The target is a bacterial cysteine-rich CPCC domain-containing protein.

Target sequence: MVTPFVNIRGKAENGPYSCPCCGFVTLDERGNYEICPVCFWEDDGQDDHDADEVRGGPNRGLSLTEARRNFHAMGASDERRTQFVRDALPHERPSK

Starting minibinder: GAEELEKVTEEAIELIKNKTATKESAKKVSKRVLELLKSTDPKDFELPMTEKEAEELKKLAYKTMPLDTAFYFVGFFDTLFWWLQQ

Here is the predicted structure of the unmutated complex.
């Protein structure tokens, strides 16, 4: 069970953060509409507790749950982005 | 509102056409558009360009700036057109 992310102090004081879609450490802030370069999820602040929600914002008709499935199946959160994603860099891999 | 969303969208178009976008300006404009969508009625918004013109702007962005910068523009155009059809 993944604990919901809570931004205690806001931007720039914590991080880097794992992307909630692909798990790689690619985000400087959570919930600030940054685009993960590995999977192209645009971080609207969703996480496990609201992963099934379709917010209709920067990820349009995708829920985080669907984006995670897409990443596992095709390497990108959205099938329209598969040619643009890149592999995670060594420092973006999560520590154990 | 709609007037501000139109203004910010035009600002984004100018950044692309003038080739003056940076990753920071692209991110800032994208974030502003996404915030304004939450408080704007699609019926009040007038696109400052056609869908075909938007596709040409996306192609221009891909050609003239780093990919990670271009994607902020491409992303919000995709979201804007999706939002107008809901």

All structures and binding effects described here are computed, not measured.

## Mutant 1

Problem: Binder Tyr72 lies against target Glu34 and Ile35, hydrogen-bonding to the latter's backbone, while binder Trp82 covers target Gly56, Arg60 and Gly61. What do p.Tyr72Val and p.Trp82Leu do together?

Solution: They give a large predicted loss against the starting design, which remains the incumbent. The mutant cannot be placed reliably on the target. Losing two aromatic surfaces may be responsible, but their effects are not separated.

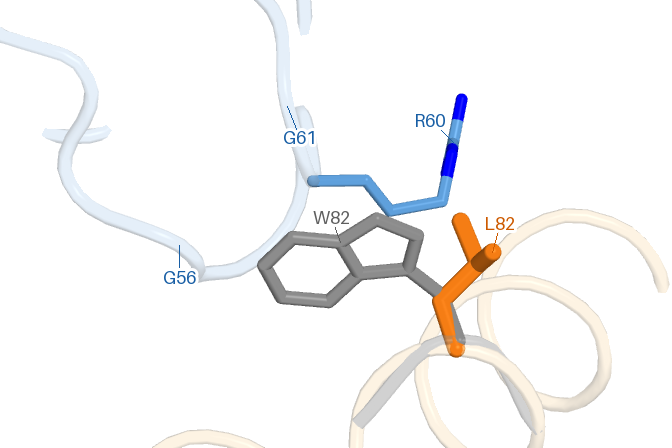
Binder p.Trp82Leu on the earlier pose, with the old side chain gray, the new one orange, and target Gly56, Arg60 and Gly61 blue. Each close-up shows one of several predicted models, with close polar atoms joined by dashes; the description keeps to bonds found in a majority of the models.

## Mutant 2

Problem: Leu34, in binder helix 2, touches target Tyr33 and Pro58. How does p.Leu34Tyr fare?

Solution: It scores about level with the incumbent and is not kept. Tyrosine retains both contacts and hydrogen-bonds to target Glu42, perhaps only repaying the cost of displacing water.

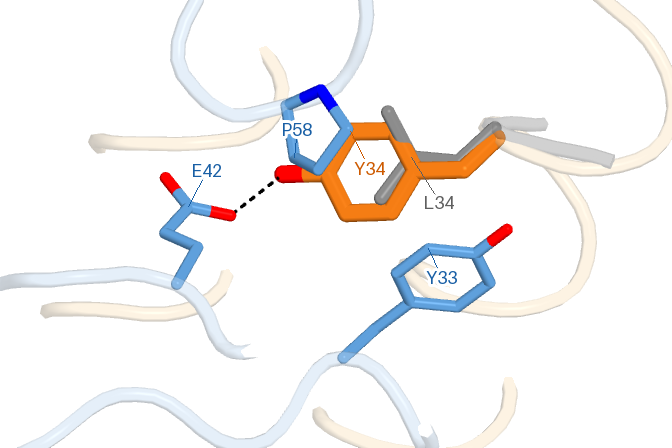
Binder p.Leu34Tyr beside target Tyr33, Glu42 and Pro58.

## Mutant 3

Problem: In binder helix 4, Phe71 meets target Ile35, Phe40 and Phe84, and Tyr72 bonds to the target's backbone. What follows from p.Phe71Tyr with p.Tyr72Ile?

Solution: This is a far poorer predicted binder, with no dependable pose. Isoleucine's side chain cannot supply that hydrogen bond, although either change could contribute.

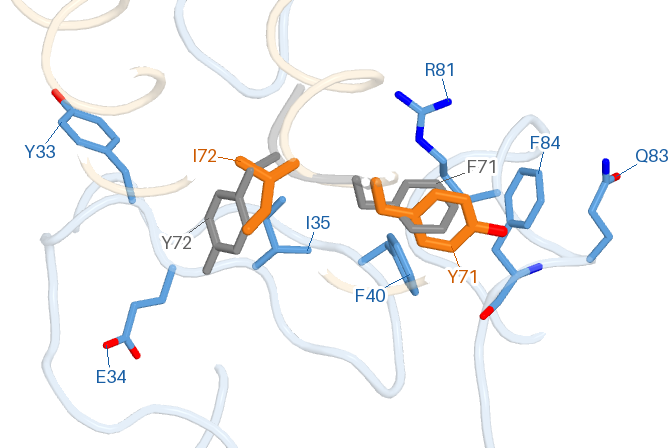
Binder p.Phe71Tyr and p.Tyr72Ile on the earlier pose, near target Glu34, Ile35, Phe40 and Phe84.

## Mutant 4

Problem: What if p.Phe71Gly removes the binder's ring from target Ile35, Phe40 and Phe84?

Solution: Predicted binding is essentially unchanged, and the incumbent stays. Glycine only grazes target Ile35 and Phe40, so the ring apparently adds little overall.

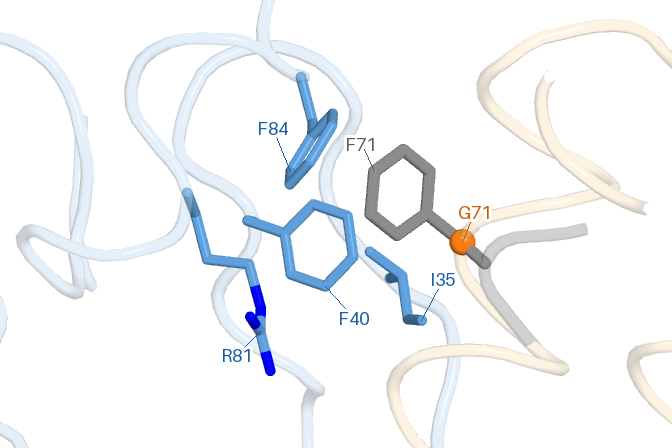
Binder p.Phe71Gly with target Ile35, Phe40 and Phe84.

## Mutant 5

Problem: Binder Tyr72 offers target Ile35 both a ring and a hydrogen bond. How does p.Tyr72Phe, which deletes the hydroxyl, compare?

Solution: It scores far below the incumbent, and its placement is uncertain. The hydroxyl's bond to the target backbone probably anchors this part of the helix.

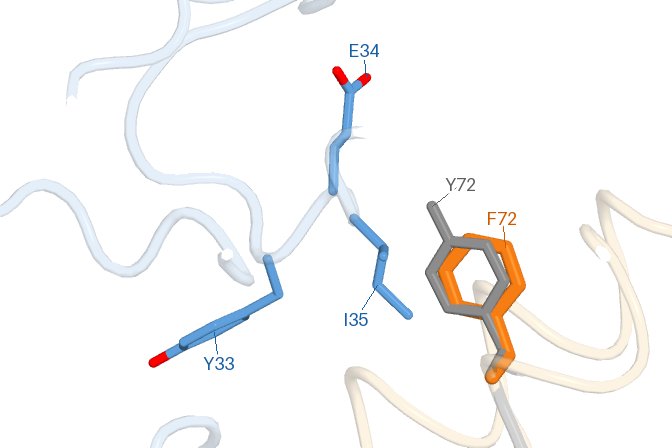
Binder p.Tyr72Phe on the earlier pose, beside target Tyr33, Glu34 and Ile35.

## Mutant 6

Problem: Binder Trp82 rests on the target loop residues Gly56, Arg60 and Gly61. What does p.Trp82Leu do alone?

Solution: It is predicted to destabilize the complex greatly, and no reliable pose emerges. Glycines leave their backbone exposed, and a broad, flat indole likely covers it better than branched leucine.

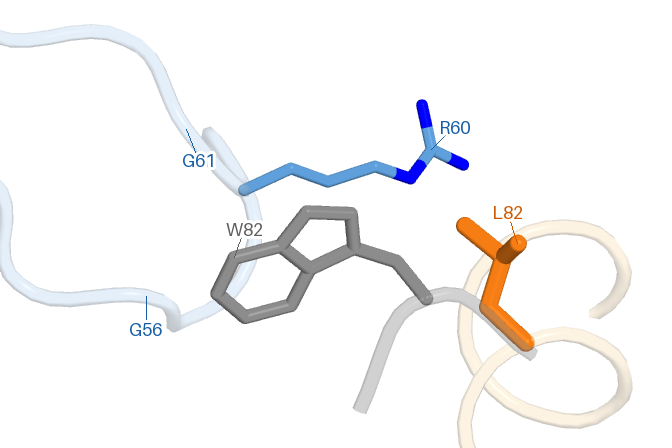
Binder p.Trp82Leu with target Gly56, Arg60 and Gly61.

## Mutant 7

Problem: Binder Asp78 touches target Arg60 and forms salt bridges with target Arg80 and Arg81. What comes of p.Asp78Tyr?

Solution: A large predicted loss follows, leaving the binding geometry unresolved. This arginine cluster probably needs a negative partner, which tyrosine is not.

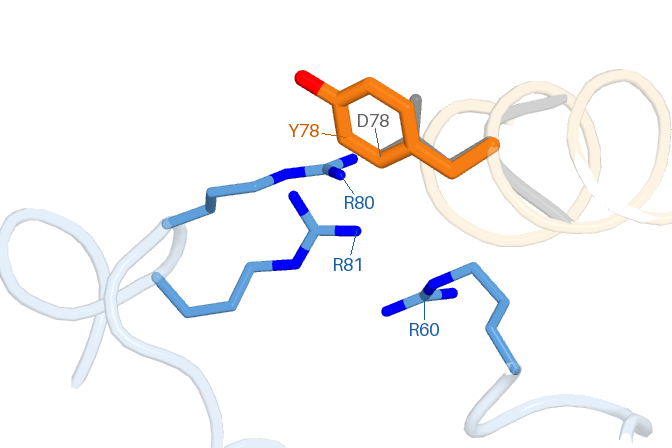
Binder p.Asp78Tyr on the earlier pose, near target Arg60, Arg80 and Arg81.

## Mutant 8

Problem: Binder Lys31 hydrogen-bonds to target Asn32 and touches target Tyr33, while binder Tyr72 holds target Ile35. How do p.Lys31Tyr and p.Tyr72His fare?

Solution: The pair scores far below the incumbent, without a trustworthy pose. Histidine may be too short to reproduce tyrosine's backbone bond, but the lysine's removal could also matter.

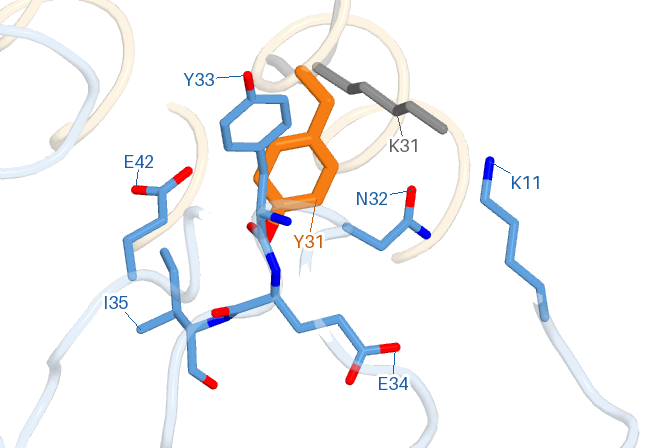
Binder p.Lys31Tyr on the earlier pose, near target Asn32, Tyr33 and Glu34.

## Mutant 9

Problem: Binder Asp78 and Trp82 both contact target Arg60. What happens with p.Asp78Leu and p.Trp82Leu?

Solution: The mutant is a much poorer predicted binder and cannot be positioned with confidence. Leucine at binder position 82 is already damaging alone, and losing the salt bridges plausibly adds to that.

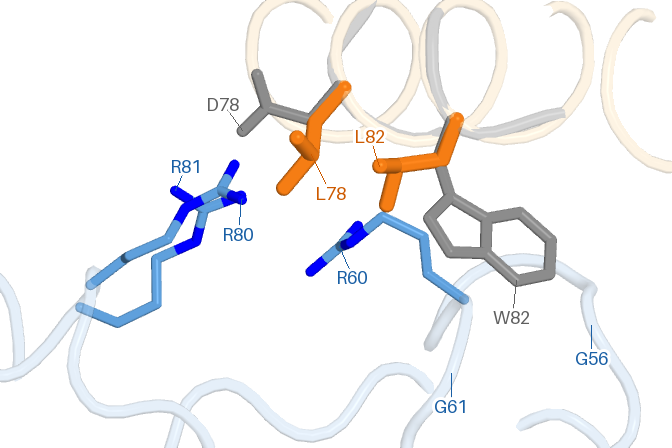
Binder p.Asp78Leu and p.Trp82Leu on the earlier pose, with target Gly56, Arg60, Arg80 and Arg81.

## Mutant 10

Problem: Gly75, in binder helix 4, only brushes target Arg60. What does p.Gly75Asn do?

Solution: It is predicted to stabilize the complex, and this mutant becomes the incumbent. Asparagine sits against target Phe40 and hydrogen-bonds to target Glu42, Arg60 and the Pro58 backbone. Its amide both donates and accepts hydrogen bonds, which likely suits these mixed charges and outweighs a lost bond between binder Lys38 and target Tyr33.

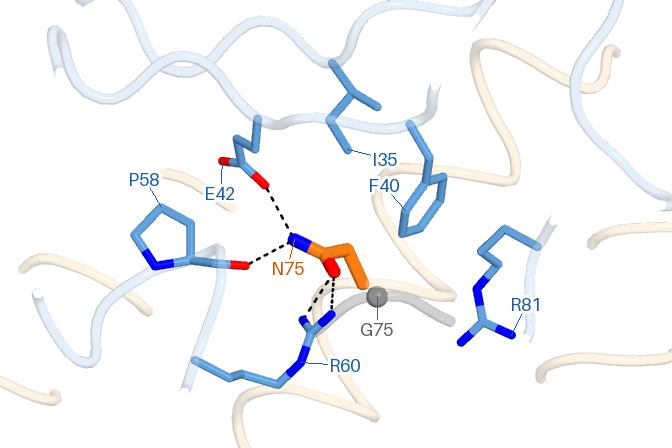
Binder p.Gly75Asn among target Phe40, Glu42, Pro58 and Arg60.

## Mutant 11

Problem: Binder Phe71 now touches target Ile35, Pro37, Phe40, Phe84 and Val85. How does p.Phe71Ala compare?

Solution: There is no clear predicted gain or loss, and the change is dropped. Alanine reaches only target Ile35 and Phe40, again suggesting that the ring's wider contacts are dispensable.

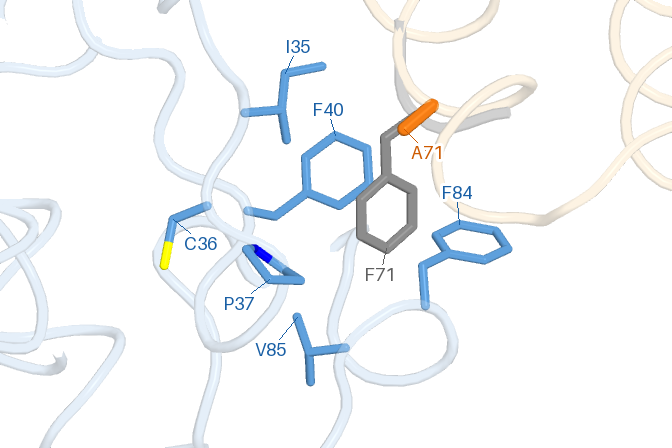
Binder p.Phe71Ala with target Ile35, Pro37, Phe40, Phe84 and Val85.

## Mutant 12

Problem: Binder Leu34 meets target Tyr33 and Pro58, and binder Phe71 faces the hydrophobic patch around target Phe40. What results from p.Leu34Tyr with p.Phe71Lys?

Solution: This is a better predicted binder, and both changes carry forward. Binder Tyr34 adds contact with target Glu42, binder Lys71 lies along target Ile35 and Phe40, and binder Leu67 gains contact with target Phe84. Binder Lys27 loses its salt bridge to target Glu34, and binder Asn75 its bond to target Pro58. Better overall packing may compensate, but this mutant credits neither change alone.

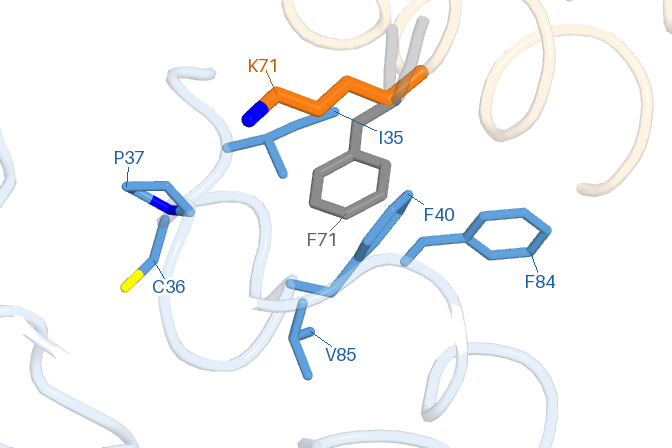
Binder p.Phe71Lys near target Ile35, Phe40 and Phe84.

## Mutant 13

Problem: Binder Tyr72 still touches target Glu34 and bonds to the target's Ile35 backbone. What is the effect of p.Tyr72Trp?

Solution: The predicted loss is large. Tryptophan still touches target Ile35 but bonds to the backbone of target Tyr33 instead, and binder Lys27 leaves target Glu34. New hydrogen bonds from binder Tyr34 and Lys71 do not rescue it, suggesting that tyrosine's exact geometry matters.

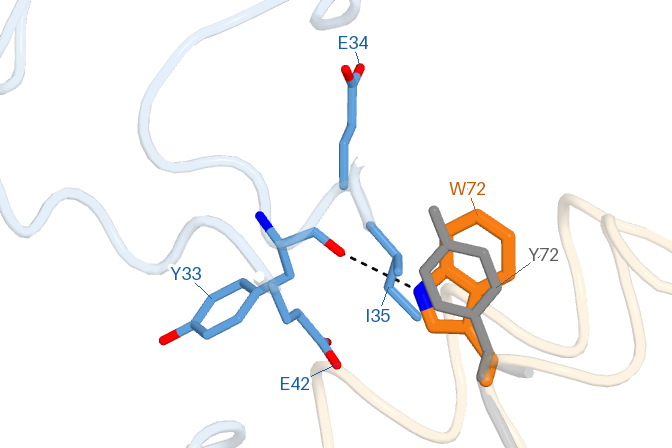
Binder p.Tyr72Trp beside target Tyr33, Glu34 and Ile35.

## Mutant 14

Problem: Lys27, in binder helix 2, leans on target Asn32 and Glu34. What does reversing its charge with p.Lys27Asp do?

Solution: The mutant scores far below the incumbent. Aspartate scarcely reaches target Asn32 and Tyr33, though binder Lys31 picks up contact with the former. Shorter reach and repulsion from target Glu34 are plausible causes.

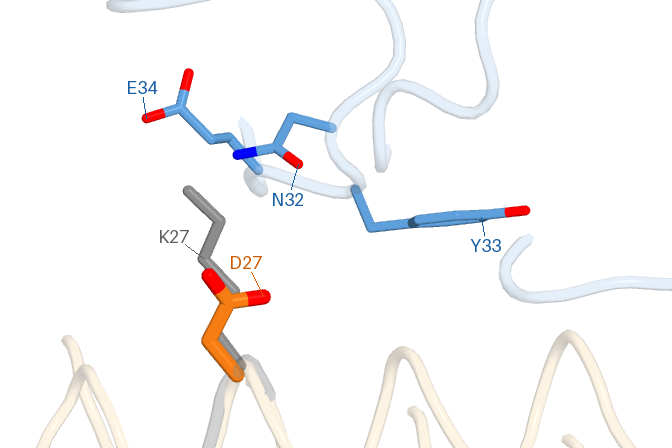
Binder p.Lys27Asp near target Asn32, Tyr33 and Glu34.

## Mutant 15

Problem: Binder Ser30 skims target Glu42, and binder Leu67 contacts target Phe84. How do p.Ser30His and p.Leu67Phe fare together?

Solution: They are predicted to destabilize the complex strongly. Yet histidine touches and hydrogen-bonds to target Glu42, phenylalanine still meets target Phe84, and binder Lys27 trades contact with target Asn32 for its former salt bridge. The contacts do not explain this result.

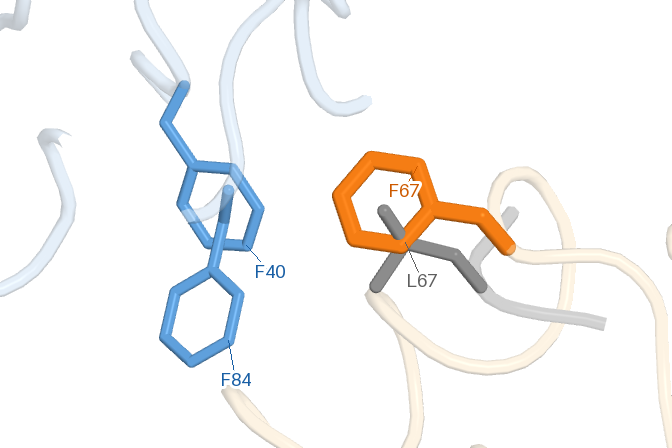
Binder p.Leu67Phe with target Phe40 and Phe84.

## Mutant 16

Problem: Binder Asn75 now touches target Phe40 and hydrogen-bonds to target Glu42, Arg60 and Arg81. What follows from p.Asn75Tyr?

Solution: A far poorer predicted binder results. Tyrosine touches all those residues plus target Ile35 and bonds to the target's Phe40 backbone, but the amide's hydrogen bonds vanish. Covering charged groups without satisfying them is probably costly.

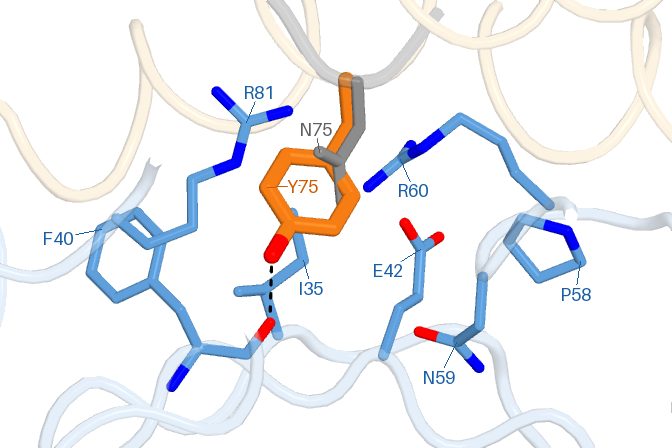
Binder p.Asn75Tyr among target Ile35, Phe40, Glu42, Arg60 and Arg81.

## Mutant 17

Problem: Tyr62, in binder helix 3, rests against target Phe84. How does p.Tyr62Ile compare?

Solution: The mutant scores above the incumbent and replaces it. Isoleucine keeps the contact, and binder Val74 now also reaches target Phe84. The smaller side chain may let the helices settle more closely around that ring.

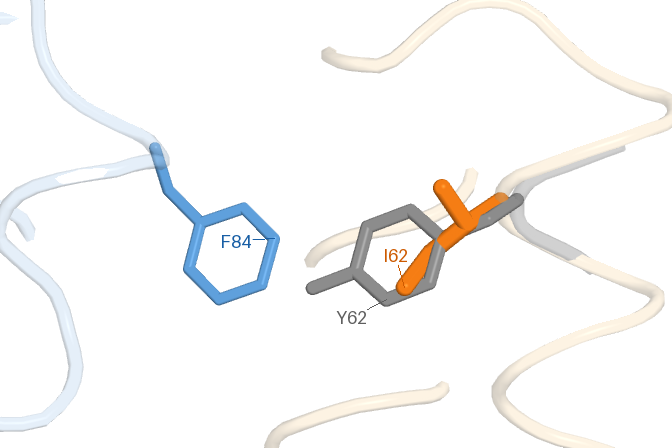
Binder p.Tyr62Ile beside target Phe84.

## Mutant 18

Problem: Binder Tyr34 spans target Tyr33, Glu42 and Pro58. What happens when p.Tyr34Leu restores the original residue?

Solution: It brings a predicted loss, so tyrosine stays. Leucine gives up target Glu42, while binder Asn75 gains contact with target Ile35. Tyrosine's reach apparently helps here, but its neutrality in mutant 2 suggests that the benefit depends on the other changes.

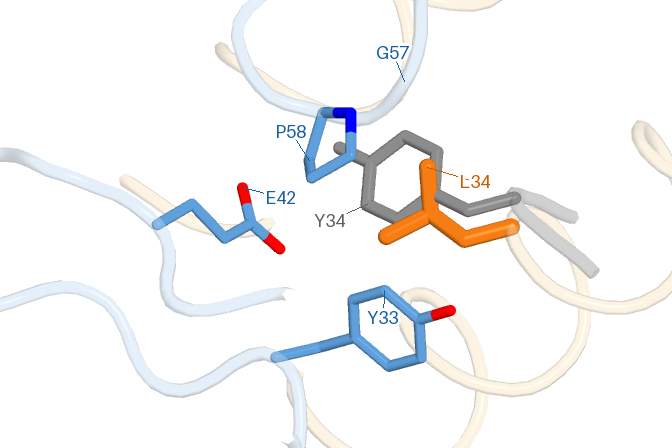
Binder p.Tyr34Leu with target Tyr33, Glu42 and Pro58.

## Mutant 19

Problem: Binder Lys71 touches target Ile35 and Phe40, and binder Asn75 bonds to target Glu42, Arg60 and Arg81. What do p.Lys71Ala and p.Asn75Gln do?

Solution: The pair scores about even with the incumbent and is not adopted. Alanine touches only target Phe40. Glutamine keeps the amide's bonds, adds one to the target's Pro58 backbone, and meets target Ile35 and Phe40. The preserved polar network likely explains the tie.

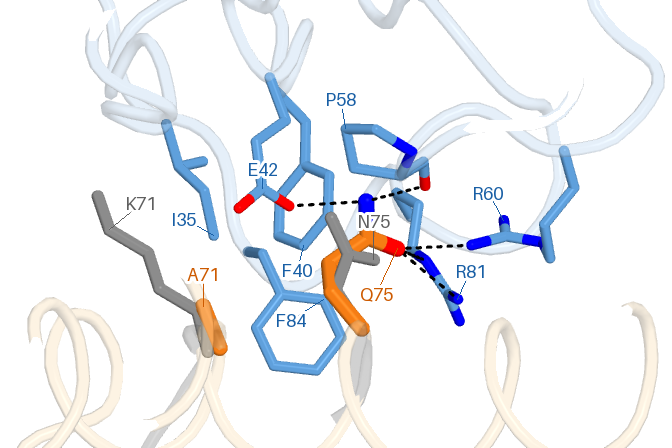
Binder p.Asn75Gln and p.Lys71Ala near target Ile35, Phe40, Glu42, Arg60 and Arg81.

## What the target wants

The best design is mutant 17, a far better predicted binder than the start, carrying p.Leu34Tyr, p.Tyr62Ile, p.Phe71Lys and p.Gly75Asn.

Final sequence: GAEELEKVTEEAIELIKNKTATKESAKKVSKRVYELLKSTDPKDFELPMTEKEAEELKKLAIKTMPLDTAKYFVNFFDTLFWWLQQ

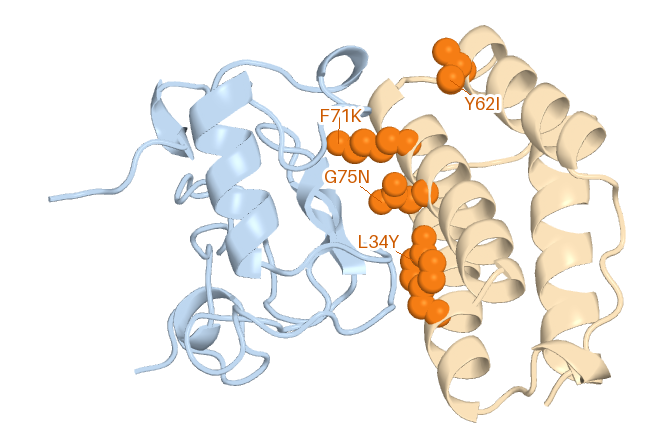
The final complex, with the target pale blue, the binder pale orange, and side chains that differ from the start as orange spheres.

The predictions favor an interface carried by binder helix 4: Tyr72 bonding to the target's Ile35 backbone, an amide at 75 between the target's Glu42 and arginines, Asp78 pairing with target Arg81, and Trp82 covering the target's glycine-rich loop. Binder position 71 is permissive.

Around this core, they favor binder Lys27 near target Glu34, binder Tyr34 once the other changes are present, and the compact, hydrophobic binder Ile62 against target Phe84. They disfavor binders with aspartate at 27, an aromatic ring at 75, an uncharged residue at 78, leucine at 82, or any of the tested replacements for Tyr72.